# Side chain by side chain: a minibinder for McrB

The target is mitomycin resistance protein McrB from Streptomyces lavendulae.

Target sequence: MTSSDGSDLTTLVNVGRSVARYFERIGITEIAQLRDRDPVELYERMSAAFGQRLDPCLLDTVMSAVDQAEGLPARPWWHYTPERKRLLAGEGHDRAGGTAGEGTA

Starting binder sequence: MSYNEAYRFFSEEARGITSDENLTIMFIAAYETGREQSERDALMYILIFKEIGRKKGLHIAFLDLL

Backbone model:
Amino acid sequence: MTSSDGSDLTTLVNVGRSVARYFERIGITEIAQLRDRDPVELYERMSAAFGQRLDPCLLDTVMSAVDQAEGLPARPWWHYTPERKRLLAGEGHDRAGGTAGEGTA
Amino acid sequence: MSYNEAYRFFSEEARGITSDENLTIMFIAAYETGREQSERDALMYILIFKEIGRKKGLHIAFLDLL
């Protein structure tokens, strides 16, 4: 049994063997499983599986992977960093190290 | 990215990192993408993250495997 012929996550830009293991930890092993997924939700599942908040750049790679599974152009993950910071700015600061009860919008 | 642009970007993103594991995650993400782009980019990110780890006093275990 060899790796799959075109559904392997490591065929995605920004996803090598090590990044792929984060997806596998939450049960995602095939590109088709990324379609229609919320990348923030996936990242939160990864952090929960490890029992700690994982470095936020991993969310950039997840955003890229979801876009690619939906047929959008591949770009290095750091092109996603500004959007990721906007997404997380409404949820509190992981650099502050606390669980702040941010007022809902 | 040039070396200086990449160093500034990753240093800024690493500012809040205090654990070996989280710095290693950022390095892996950069290195795997850099390797896809070119051998030069992969080497550039290795050098950048060695310097970031040194300045922060953190160890990037994945670098030992390369």

Every structure and binding outcome here comes from prediction, not measurement.

## Around the target's Trp78 and Ser18

Is the binder mutant M1N/Y45W predicted to compromise recognition of the target?

Result: Yes, predicted recognition is severely compromised, and the starting design remains the parent for the next mutant. Binder Met1, at the N-terminus, and Tyr45, in helix 3, both rest against target Trp78. The mutant cannot be placed reliably on the target. Either the polar asparagine or the bulkier tryptophan might disturb that packing.

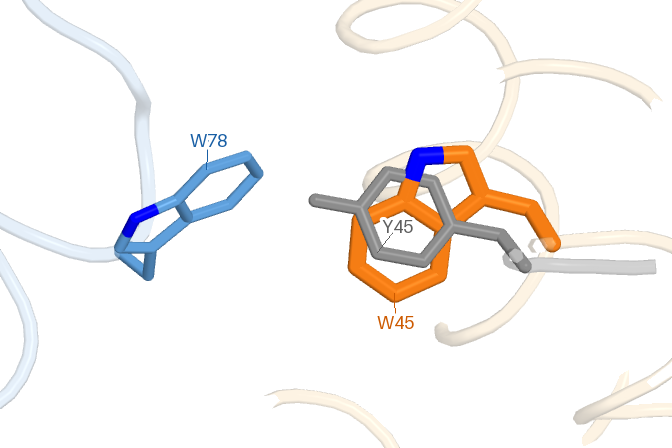
Y45W beside target Trp78, with the old side chain gray, the new one orange and the target blue. These views use one predicted model apiece and draw its polar contacts as dashes; only those that persist from model to model count as bonds in the text.

Would the binder be expected to bind better or worse after G16N and E32D?

Result: Far worse, so the parent stays. Binder Gly16 lies in a loop without lasting target contact, whereas Glu32, in helix 2, hydrogen-bonds to the backbone of target Gly16, Ser18 and Val19. Aspartate keeps the charge but may be too short to reach. With no dependable model of the complex, G16N cannot be cleared either.

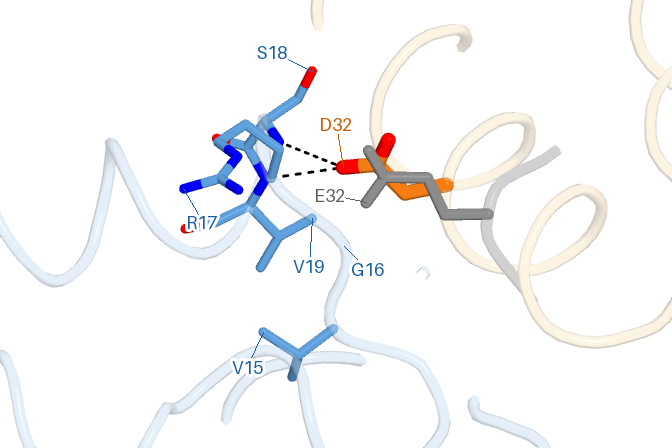
E32D with target Val15 through Val19.

## Along binder helix 2

Is the A29L/E36Q mutant predicted to improve on the parent?

Result: Yes, an improvement, and it becomes the parent. Binder Ala29 reaches only target Trp77. Leu29 keeps that packing and its backbone hydrogen bond while adding target Cys57, Leu58 and Thr61, apparently filling a largely nonpolar hollow. Binder Glu36 hydrogen-bonds to the backbone of target Asn14; Gln36, whose amide can both donate and accept, also reaches those of Leu12 and Val15. Both substitutions may contribute.

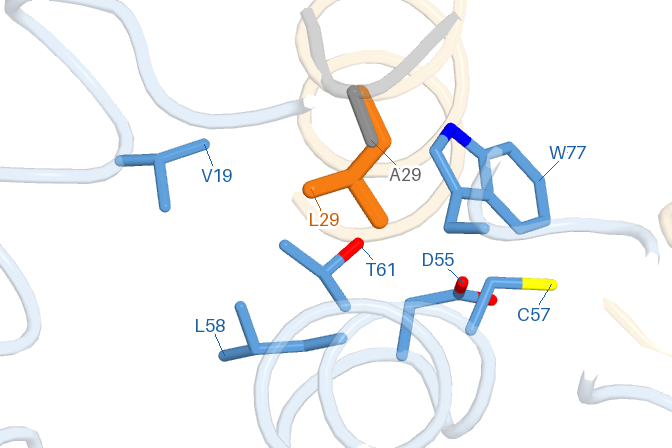
A29L among target Val19, Asp55, Cys57, Leu58, Thr61 and Trp77.

Does E21L compromise predicted recognition?

Result: No, it improves slightly, and Leu21 is carried forward. Near the start of helix 2, binder Glu21 hydrogen-bonds to Gln52 in a target loop, and leucine leans against the same residue instead. A hydrogen bond at the rim competes with water, which may explain why simple packing does a little better.

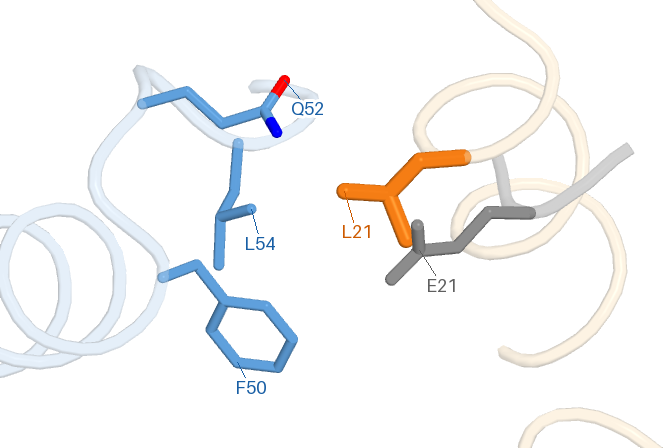
E21L near target Phe50, Gln52 and Leu54.

Would modelled binding be better or worse after R15K and I25M?

Result: Neither, it should be similar, and the parent is retained. Binder position 15, in helix 1, has no consistent target contact as arginine or lysine. Binder Ile25 sits against target Leu54 and Asp55, and the longer methionine adds Tyr22 and Leu58. Meanwhile binder Ile28 loses touch with target Ser18, so gains and losses may cancel.

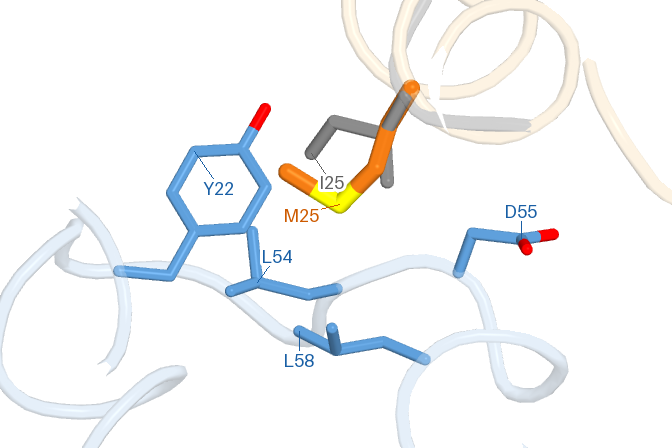
I25M with target Tyr22, Leu54, Asp55 and Leu58.

Is R15Y/Q37L predicted to be an improvement on the parent?

Result: No, a large step backward, and neither substitution is kept. Binder Arg15 has no stable partner on the target, and Gln37, in helix 2, only grazes target Pro76 and Trp78. Yet making both more hydrophobic leaves the binder's placement uncertain. The parent's contacts do not explain why.

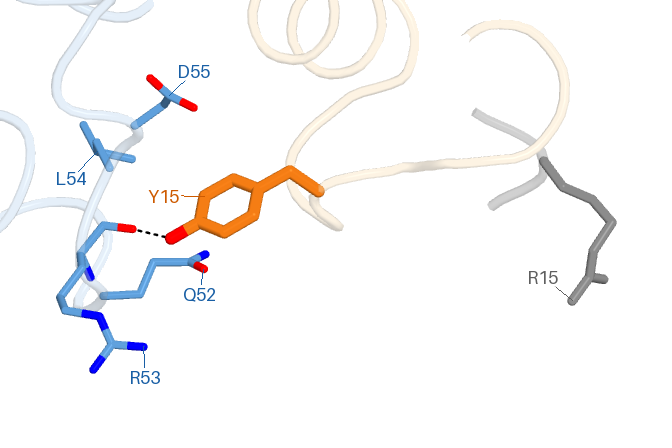
R15Y, with the old binder laid onto the new pose, and target Gln52 through Asp55.

## The target's Leu12 to Val19 stretch

Are Q36H and Q37E together expected to compromise recognition?

Result: Yes, predicted recognition suffers greatly, so the parent stands. Binder Gln36 hydrogen-bonds to the backbone of target Leu12, Asn14 and Val15, but His36 merely brushes that loop, perhaps because a rigid ring cannot match the amide's geometry. Binder Glu37 skims target Pro76 and no longer Trp78. Binder Arg35 also ends up near the like-charged target Arg17, so the damage may have several sources.

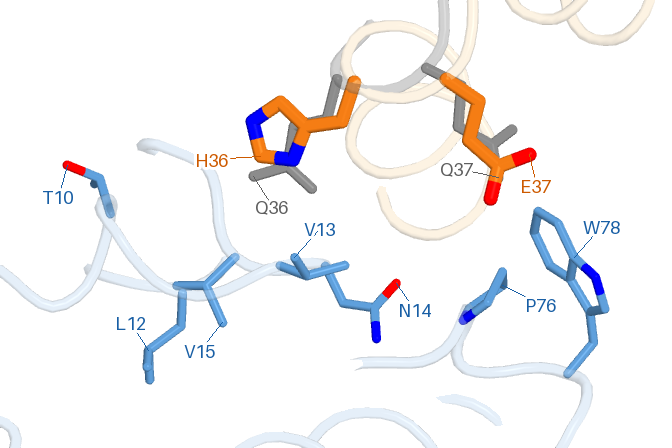
Q36H and Q37E with target Thr10, Leu12 through Val15, Pro76 and Trp78.

Would the binder be predicted to bind better or worse after E32Y?

Result: Worse, and Glu32 stays. Tyrosine lies against target Val15 and Gly16 but gives up glutamate's hydrogen bonds to the backbone there and to the Ser18 side chain. Binder Gln36 loses some of its bonds too. A target helix begins here, and the free backbone NH groups at a helix start generally welcome a carboxylate, a role an aromatic ring probably cannot fill.

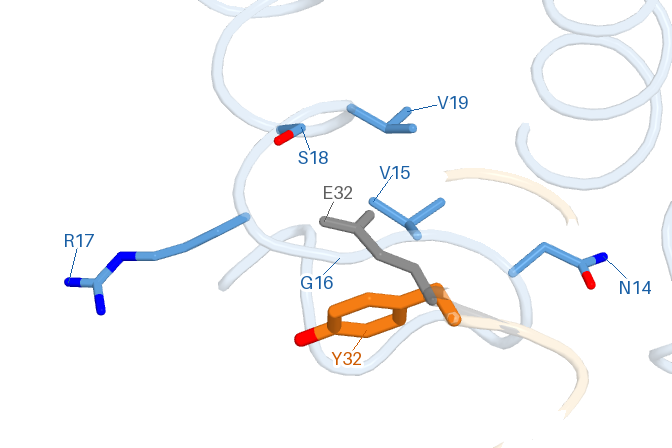
E32Y against target Asn14 through Val19.

Does the F62Y/L65K mutant come out ahead of the parent in the predictions?

Result: Yes, slightly, and it becomes the parent. Both positions are in binder helix 4, where neither original residue holds a contact with the target. Tyr62 just reaches target Ser18, while Lys65 remains unengaged. These contacts hardly account for the gain, though a more polar surface might suit the helix.

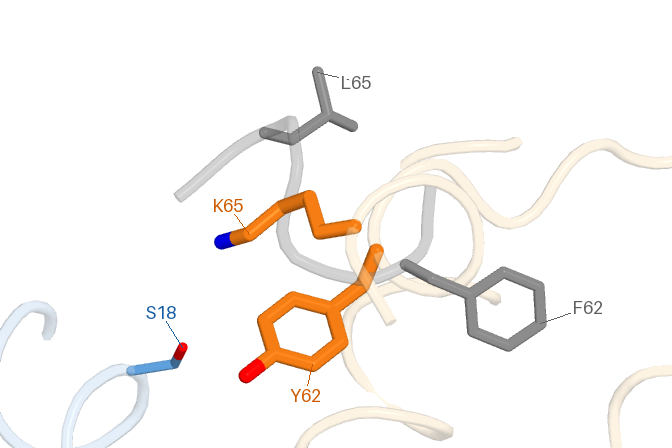
F62Y and L65K with target Ser18.

Is F9W with E32Q predicted to compromise recognition?

Result: Yes, heavily, and both are dropped. In binder helix 1, Trp9 meets target Trp77, Trp78 and Thr81 just as Phe9 does. Binder Gln32 keeps hydrogen bonds to the backbone of target Gly16, Arg17 and Ser18, but loses those to the Val19 backbone and Ser18 side chain. A neutral amide may cap this helix less well, although the larger ring at position 9 could share the blame.

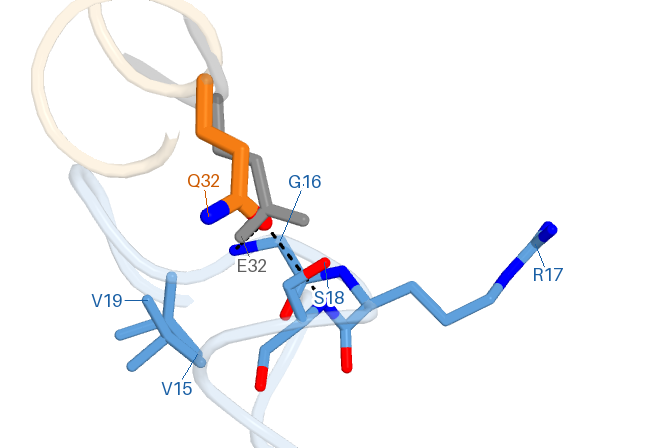
E32Q with target Val15 through Val19.

## Around the target's Cys57, Trp77 and Arg84

Would predicted binding be better or worse after E13Q and L29A?

Result: Worse, leaving the parent unchanged. Binder Glu13, in helix 1, touches target Cys57 and forms salt bridges with Arg84 and Lys85. Neutral Gln13 loses these and meets Ala105 at the target's C-terminus instead. Returning binder position 29 to alanine removes its packing with target Cys57, Leu58 and Thr61. Either loss could matter.

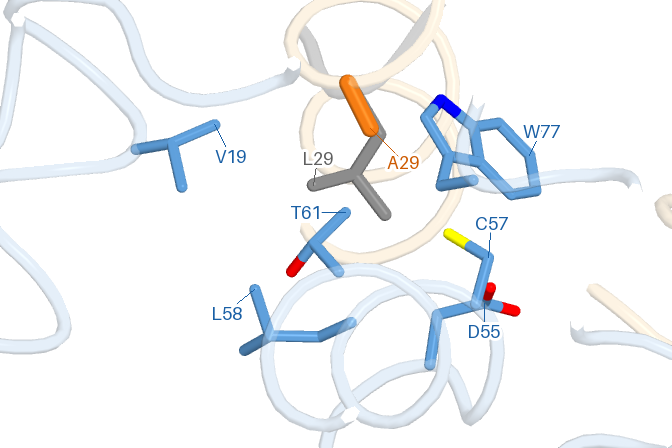
L29A among target Val19, Asp55, Cys57, Leu58, Thr61 and Trp77.

Is A30Y expected to be an improvement on the parent?

Result: No, a long step backward, so Ala30 is retained. This helix 2 alanine makes only glancing contact with target Trp77 and Trp78. Tyrosine presses against Trp77, but the binder shifts: its Phe9 comes off both tryptophans and its Met1 off Trp78. There is probably too little room here for a large ring.

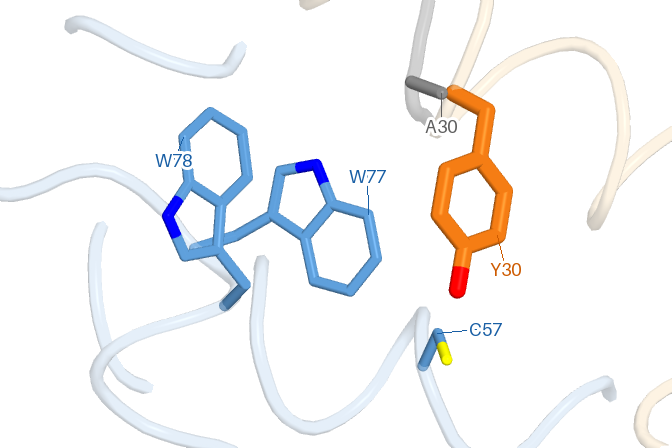
A30Y with target Cys57, Trp77 and Trp78.

Do E13Q and M26Y compromise modelled recognition?

Result: Yes, it is compromised, and the parent carries on. Binder Met26, in helix 2, rests on target Asp55, and tyrosine extends that contact to Cys57 and Trp77. However, binder Gln13 trades the salt bridges for a backbone hydrogen bond to target Arg95, and binder Phe9 parts from target Trp77 and Thr81. The missing charge is a plausible cause, but this pair cannot establish it.

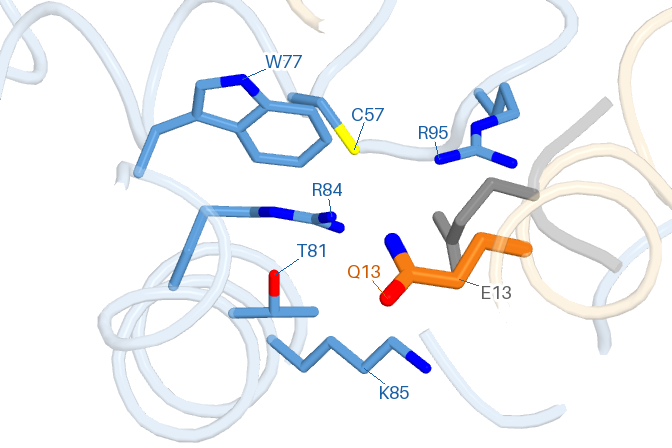
E13Q with target Cys57, Trp77, Thr81, Arg84, Lys85 and Arg95.

Would the binder be expected to bind better or worse after E13S alone?

Result: Worse, so Glu13 stays. The short, uncharged serine scarcely reaches target Cys57 and cannot form salt bridges with Arg84 or Lys85. New contacts elsewhere, with Gly98 and Thr99 in the target's tail, do not compensate. This mutant isolates position 13 and suggests that glutamate's charge and reach are what count.

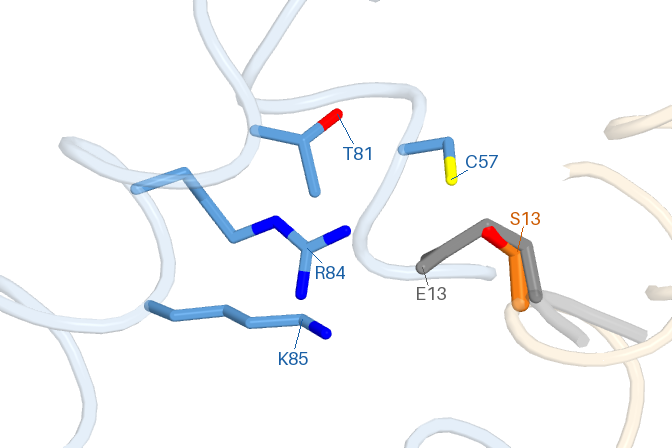
E13S with target Cys57, Thr81, Arg84 and Lys85.

Is the M26H mutant predicted to improve on the parent?

Result: No, it is roughly equal, and Met26 is kept. Histidine preserves methionine's packing against target Asp55, adds a hydrogen bond to it and touches Cys57. The cost of stripping water from polar groups may offset the new interactions.

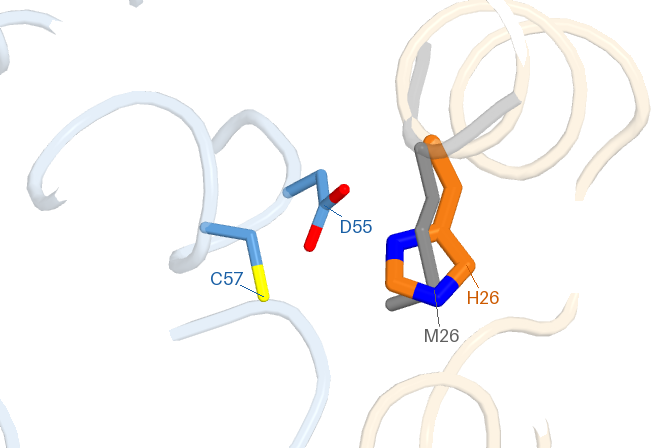
M26H beside target Asp55 and Cys57.

## The whole interface

The best design carries E21L, A29L, E36Q, F62Y and L65K. It is predicted to bind far better than the start, with a confidently modelled interface.

Its sequence: MSYNEAYRFFSEEARGITSDLNLTIMFILAYETGRQQSERDALMYILIFKEIGRKKGLHIAYLDKL

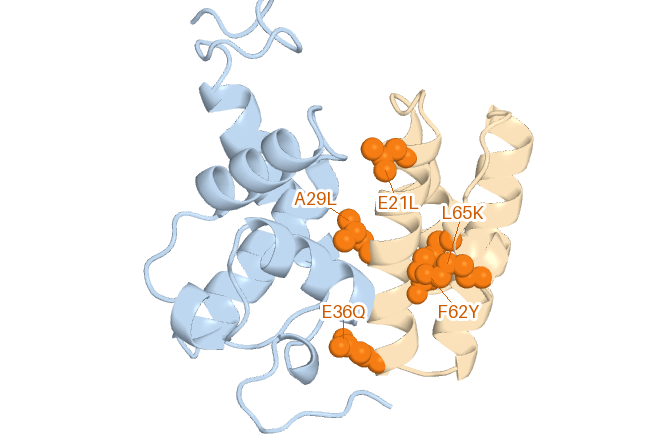
The final complex, with the target pale blue, the binder pale orange and side chains that differ from the start as orange spheres.

The predictions favor a binder whose helix 2 offers polar side chains to the target's exposed backbone from Leu12 to Val19: glutamate at position 32, where every mutant with a replacement fares worse, and glutamine at 36. They favor leucine at 29 against target Cys57, Leu58, Thr61 and Trp77, although neither Leu29 nor Gln36 is tested alone. Binder Glu13 supplies a negative charge opposite target Arg84 and Lys85, and Leu21 adds a small benefit at the rim.

Around these, binder Met1, Phe9, Phe10 and Tyr45 provide largely nonpolar cover for the target's Trp77 and Trp78 patch, while binder Asn22 and Thr33 hydrogen-bond to target loops. Binder positions 25 and 26 appear to tolerate methionine and histidine, respectively. The predictions argue against a bulky residue at position 30, against shortening or neutralizing Glu13 or Glu32, and, less certainly, against replacing Gln37.